# Nanobody mutations at the interface with a Streptomyces acyl carrier protein

Target, a Streptomyces acyl carrier protein: MSDTTRSADLRDVMGQVLGVDASELADDFGPNQVATWTSLKHLELVVSLEEVYGVSLTQQDVRAMRSVAAVREILAGHGVTA

Starting nanobody (VHH): QVQLVESGGGLVQAGGSLRLSCVVSGSNIINQTMGWYRQAPGKQRELVAAIDGDGNTNYVDSVKGRFTISKDNAKKTVYLQMNSLKPEDTADYFCNLSFRRIINLDVWGQGTQVTVSS

The two are predicted to dock like this:
Amino acid sequence: MSDTTRSADLRDVMGQVLGVDASELADDFGPNQVATWTSLKHLELVVSLEEVYGVSLTQQDVRAMRSVAAVREILAGHGVTA
Amino acid sequence: QVQLVESGGGLVQAGGSLRLSCVVSGSNIINQTMGWYRQAPGKQRELVAAIDGDGNTNYVDSVKGRFTISKDNAKKTVYLQMNSLKPEDTADYFCNLSFRRIINLDVWGQGTQVTVSS
Repeated sequence: MSDTTRSADLRDVMGQVLGVDASELADDFGPNQVATWTSLKHLELVVSLEEVYGVSLTQQDVRAMRSVAAVREILAGHGVTA
Repeated sequence: QVQLVESGGGLVQAGGSLRLSCVVSGSNIINQTMGWYRQAPGKQRELVAAIDGDGNTNYVDSVKGRFTISKDNAKKTVYLQMNSLKPEDTADYFCNLSFRRIINLDVWGQGTQVTVSS
């Protein structure tokens, strides 16, 4: 079994959900840059972030998730440094 | 970032006890599955004990009745109480965090060595 993951950051989480390599997730990366960030994937991302970081995202948070930077700020508002 | 740090390993005589700790940063552990694995020299890493988000526990047969996994959600810490230690328990012990919805994103600690002498 590989033990290569000693830490996980936000781009690792988002990349797994969106099917995009974490190295492609610049801070301004958003739904307009990739076809795989569909409405269904957006909801999958919400649930995954809630699981990983132990937060409850509001409808306003979900609507504001329009970039990696926005997700990072939303999580910071919930006390999570990602 | 999510990270795990183990502690509590050491040298102990057969029949003795040790308590391992695994502190998680960057995530809570309330709804996560946490596990302890061990790896002896020349052997594959094996599951020792696991605890899920509901507190259900599972153990490999060789440690049942001797080891107890537990967690403290407020301290973000998972423990392995190891009693009645035997030389065959000698190994590196690793903490693991599994995400239910992200199956390729397990996080591992660096390991802590347990050595049981006769």

Numbering is sequential along each chain, not by an antibody scheme. Residues belong to the nanobody unless assigned to the target.

The site comprised the target's N-terminal loop, a helical stretch from D12 to V17, and another from V47 to Y53. CDR3 lay across all three, CDR1 met the end of the latter helix, and the framework touched the loop. All structures and outcomes were computed from predicted complexes rather than measured. Each variant was compared with the parent sequence, the best design up to that point.

## The helix end around target V52

F99→M replaced a CDR3 ring that packed against target V52. The variant ranked worse and was dropped. It could not be placed reliably on the target, suggesting that flexible methionine was a poor substitute for a broad, rigid ring.

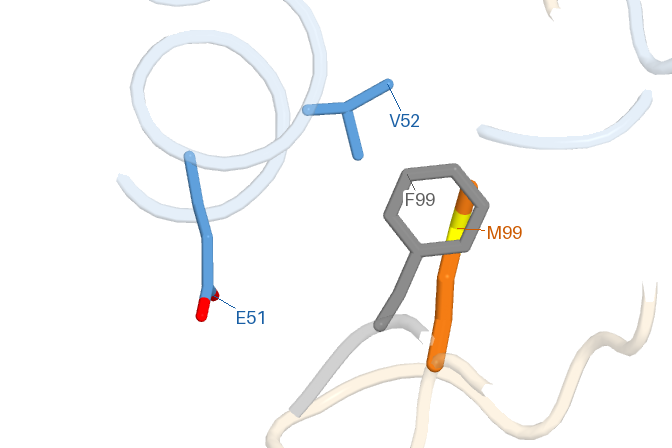
F99→M near target E51 and V52, with the old side chain gray, the new one orange and target residues blue. Here and below, any dashes link polar atoms that lie close in one sampled model; the description keeps to bonds found in a majority of the models.

N28→D changed a CDR1 residue that only grazed target Y53 and G54. Computed binding went up, and this became the parent sequence. D28 packed on target G54 and formed a backbone-to-backbone hydrogen bond with target V52, while V2 gained packing on target A8 and N31 on target E51. Since the new bond used no side-chain atoms, aspartate probably helped by settling the loop.

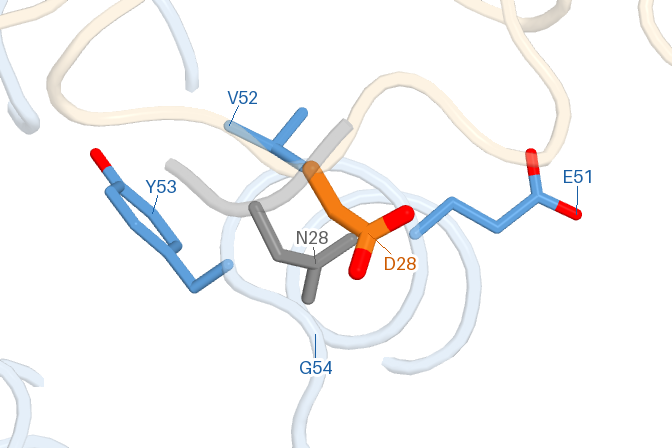
N28→D beside target V52, Y53 and G54.

D28→N undid that mutation and came with Q32→R, at a glutamine hydrogen-bonded to the backbone of target E51. The pair ranked far worse, with no dependable binding mode, and was discarded. The starting design had accommodated N28, so suspicion fell mainly on arginine, perhaps too long to preserve the glutamine's bond.

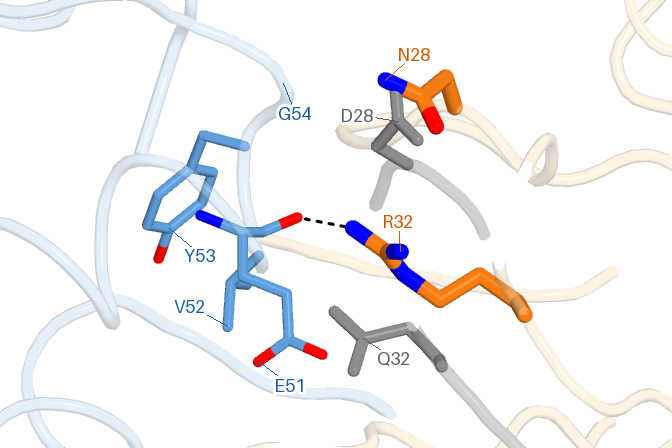
Q32→R and D28→N with target residues E51 to G54.

## The target's N-terminal loop and the helix carrying Q16

G26→R altered a CDR1 glycine that brushed target V52 and Y53, and V107→K a CDR3 valine packed against target R6 and S7. Computed binding fell sharply, so neither was kept. The model found no convincing complex. Arginine may have crowded CDR1, or lysine may have been unfavorable beside target R6.

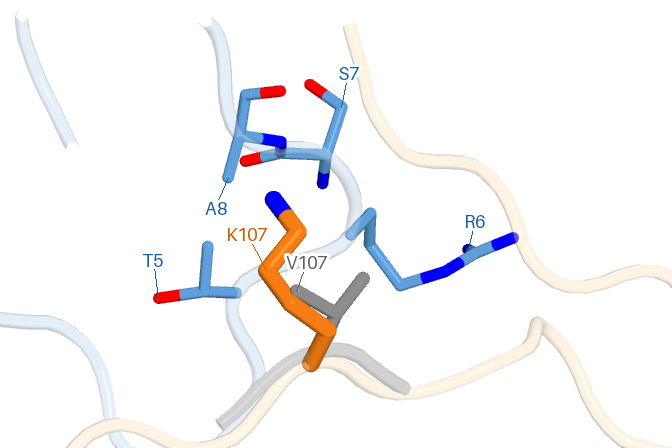
V107→K, laid onto the parent's pose, with target residues T5 to A8.

N104→G removed a CDR3 side chain that had marginal contact with target Q16. This ranked better and was carried forward. Glycine also made little contact, but the backbone of neighboring I103 gained a hydrogen bond to target Q16. Glycine's conformational freedom plausibly let the loop turn toward that partner.

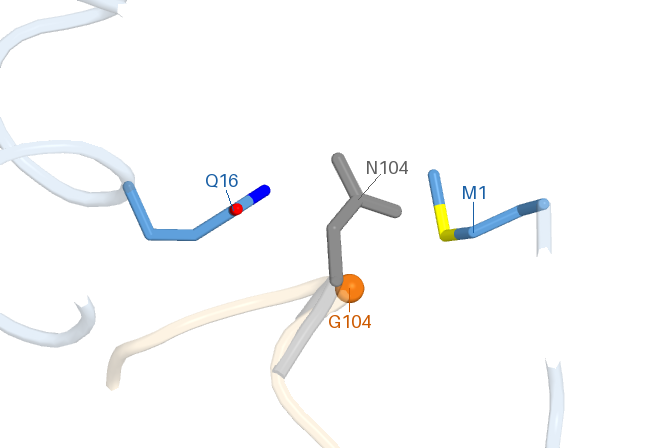
N104→G with target M1 and Q16.

N31→Y and I102→P were introduced together, where N31 had packed on target E51 and I102 on target Q16, V17 and S48. The combination was expected to help, and both entered the parent sequence. Y31 kept the contact with target E51, P102 sat against target V13, Q16 and V17, and R101 reached target S48. Q3 lost its packing on target S7, and L105 on target A8. Proline may have stiffened the loop over a nonpolar patch, or tyrosine may have offered more packing surface, but their contributions were not separated.

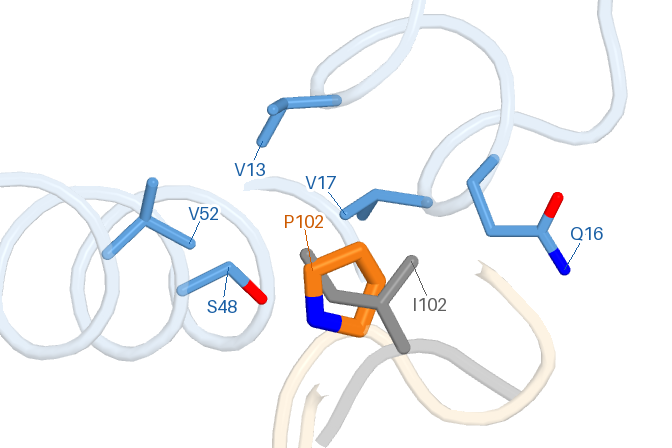
I102→P among target V13, Q16, V17, S48 and V52.

I103→H changed the residue whose backbone bonded to target Q16, while V107→W enlarged the valine lying on target R6 and S7. The variant ranked far below the parent sequence and was set aside. Its placement was uncertain. Tryptophan could have been too bulky for the target loop, although histidine could also have been responsible.

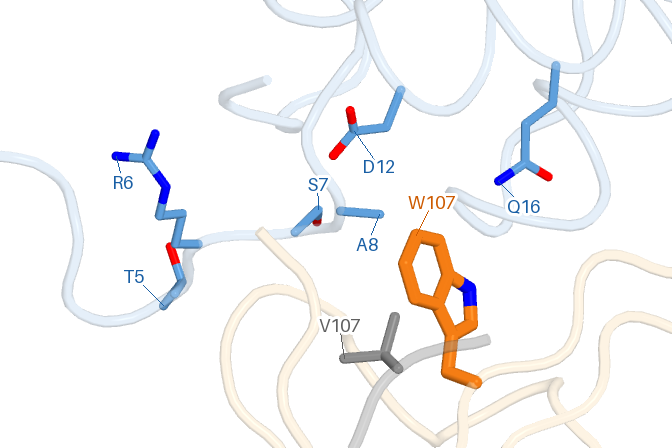
V107→W with target residues T5 to A8, D12 and Q16.

S98→T and D106→E were conservative CDR3 mutations. S98 had no persistent target contact, and D106 skimmed target T5. Computed binding rose, and both were retained. T98 stayed off the target, E106 lightly touched target S2 and T5, and L105 lost packing on target Q16. These contacts did not explain the gain.

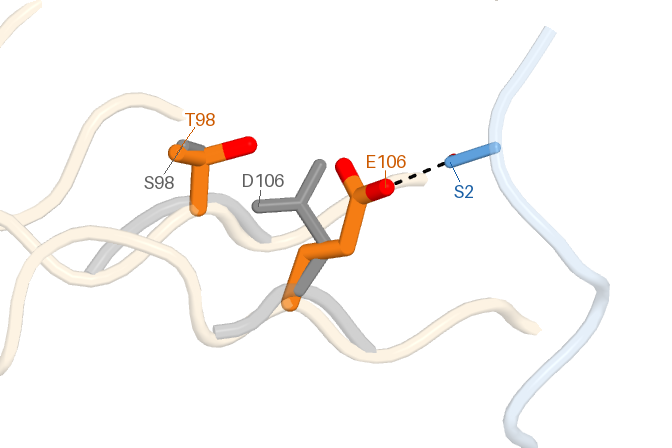
D106→E and S98→T, with target S2.

## CDR2, CDR1 and the tip of CDR3

D54→E lengthened a CDR2 side chain that made no lasting contact with the target. The ranking was essentially unchanged, and the parent sequence stood. E54 likewise stayed clear of the interface, though L105 regained packing on target Q16.

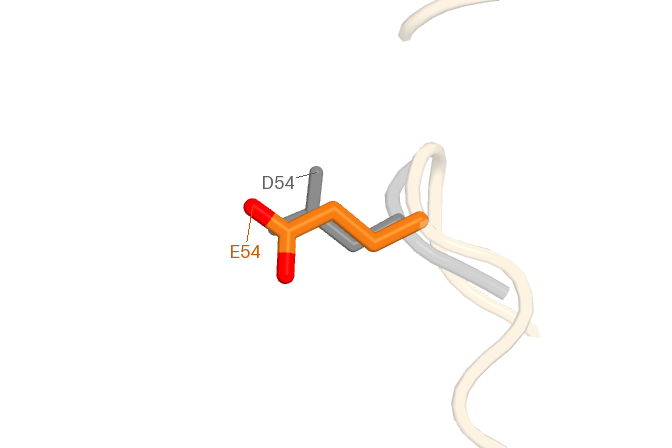
D54→E, with no target residue close enough to draw.

R100→D reversed the charge of a CDR3 residue that formed a salt bridge with target E51. It was expected to hurt greatly and was rejected. No trustworthy arrangement emerged, consistent with exchanging an attractive ion pair for repulsion between carboxylates.

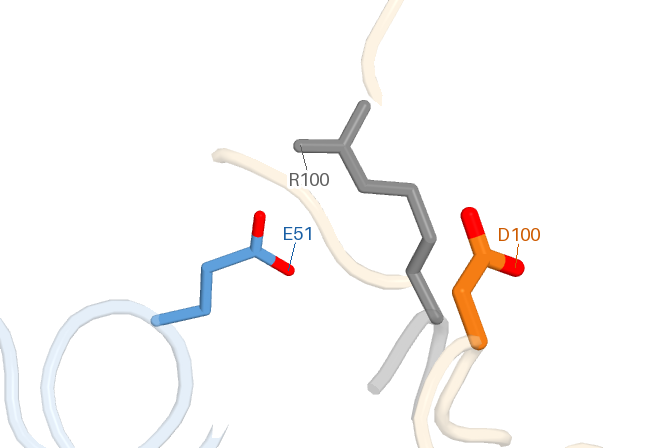
R100→D, laid onto the parent's pose, beside target E51.

P102→Y put an aromatic side chain where proline had rested on target V13, Q16 and V17. Computed binding dropped steeply, and proline stayed. The variant lacked a well-defined pose. Because isoleucine and proline had both fitted here, the larger tyrosine probably exceeded the space between the helices.

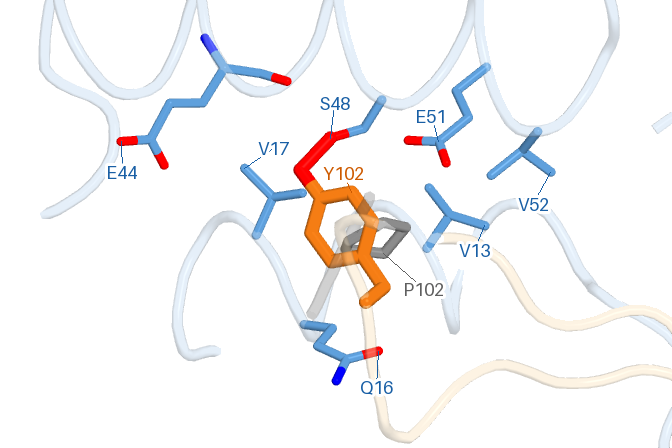
P102→Y among target V13, Q16, V17, S48, E51 and V52.

M34→I changed a CDR1 residue with no stable target contact. It ranked about level with the parent sequence and was not adopted. Isoleucine made no steady contact either, so the interface appeared indifferent to this nonpolar exchange.

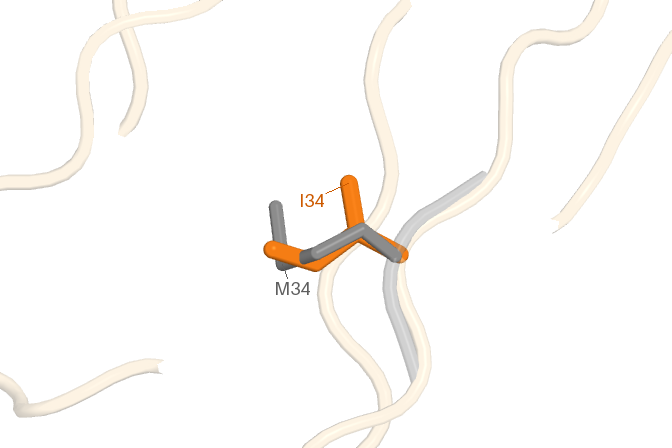
M34→I, with no target residue near enough to show.

N56→K added a positive charge at a CDR2 position that did not engage the target. Computed binding hardly moved, and N56 remained. K56 found no partner, presumably being too distant from the target's acidic residues. Elsewhere, L105 gained packing on target Q16 and Q32 lost its bond to the backbone of target E51.

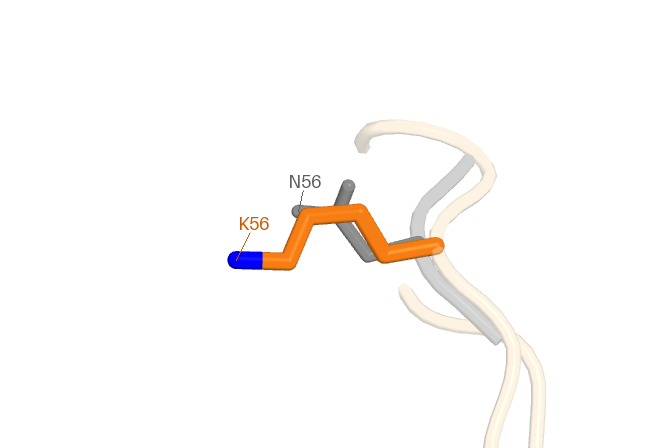
N56→K, with no target residue within drawing range.

## CDR3 from position 101 to 107

G104→P replaced the glycine that grazed target Q16, and L105→T the leucine packed on target D12 and V13. Together they ranked much worse and were dropped. The complex could not be modelled with confidence. Proline may have blocked the turn that glycine allowed, or the shorter, polar threonine may have covered target V13 poorly.

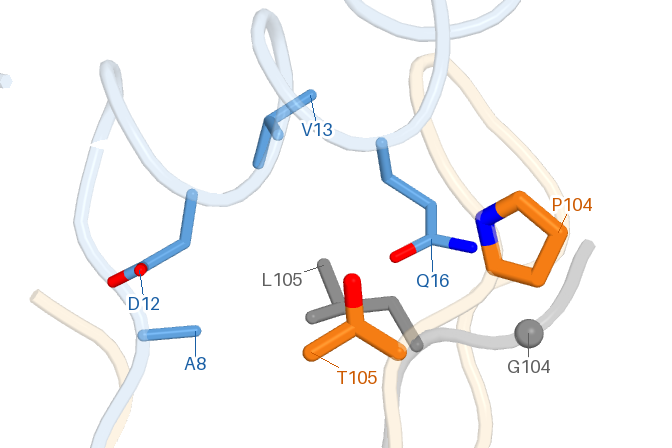
G104→P and L105→T, laid onto the parent's pose, with target A8, D12, V13 and Q16.

R101→T shortened a side chain that packed along target V47, S48 and E51 and formed a salt bridge with that glutamate. Computed binding went down, so arginine was kept. Threonine still packed on the same residues and added a hydrogen bond to target S48, while L105 picked up target Q16. These gains apparently did not compensate for the lost ion pair.

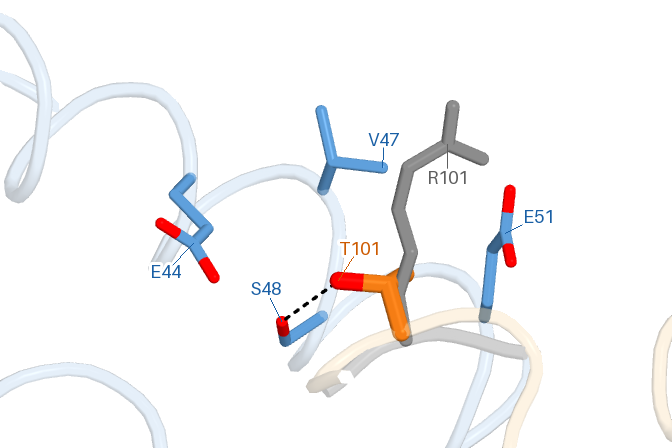
R101→T with target E44, V47, S48 and E51.

P102→A changed the proline lying on target V13, Q16 and V17, and G104→Y the glycine at the edge of target Q16. This variant ranked far worse and was not retained. A102 moved across to target V47 and E51. Its backbone and that of R100 bonded to target E51, and the Y104 backbone bonded to target Q16. F99 gained packing on target E51 and Q3 on target S7, but V2 left target A8, D28 lost its bond to target V52, and Y31 left target E51. The binder seemed to have shifted at the expense of its CDR1 contacts, though neither mutation could be singled out.

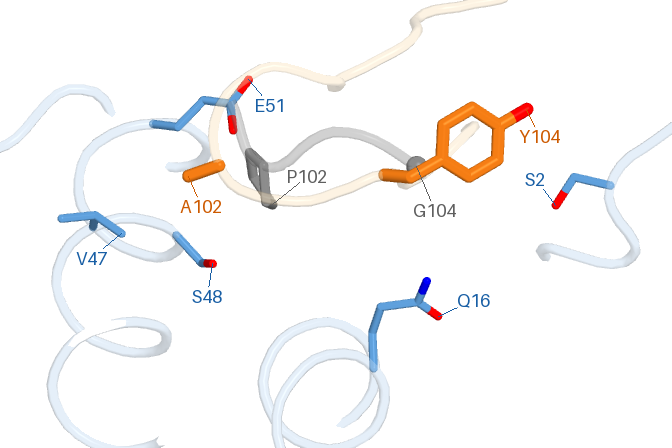
P102→A and G104→Y, with the old binder laid onto the new pose, near target Q16, V47, S48 and E51.

V107→D placed a carboxylate where valine had packed on target R6 and S7. Computed binding went far down, and valine remained. No credible pose was obtained, despite the nearby target arginine. Alongside the variants containing K107 and W107, this suggested a close contact suited to a small nonpolar side chain.

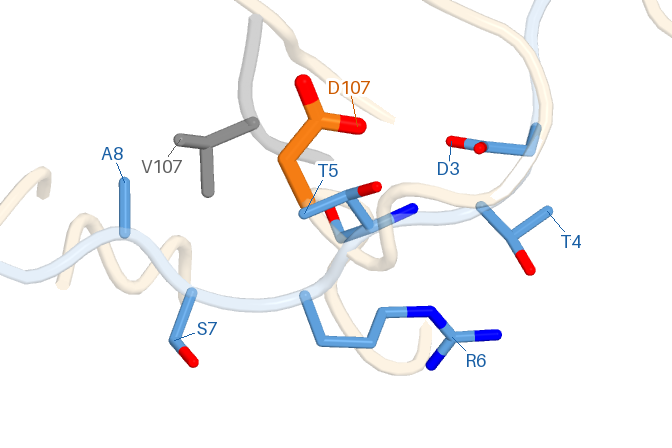
V107→D, laid onto the parent's pose, with target residues D3 to A8.

## The complete interface

The best design carried N28→D, N31→Y, S98→T, I102→P, N104→G and D106→E. It ranked far better than the start, and its interface was predicted with confidence.

Final sequence: QVQLVESGGGLVQAGGSLRLSCVVSGSDIIYQTMGWYRQAPGKQRELVAAIDGDGNTNYVDSVKGRFTISKDNAKKTVYLQMNSLKPEDTADYFCNLTFRRPIGLEVWGQGTQVTVSS

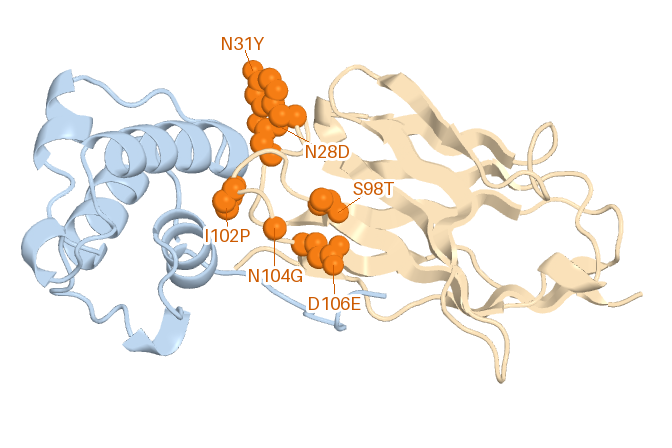
The final complex, with the target pale blue, the nanobody pale orange and side chains differing from the start as orange spheres.

The predictions favored positive charge at target E51, supplied by both R100 and R101, and an aromatic F99 on target V52. They favored nonpolar side chains of modest size elsewhere: P102 on target V13 and V17, L105 on target V13, and V107 on target R6 and S7. Glycine was preferred at 104, probably helping the I103 backbone reach target Q16.

Hydrogen bonds held the edges of the modelled interface, with S27, D28 and Q32 on the backbone of target E51 and V52, and Q1, V2 and W108 on the target's N-terminal loop. The clearest things to avoid were losing either arginine, methionine at 99, a large ring at 102 and an acid at 107. Paired mutations also cautioned against arginine at 32 and lysine or tryptophan at 107, while the substitutions tried at 34, 54 and 56 made little predicted difference.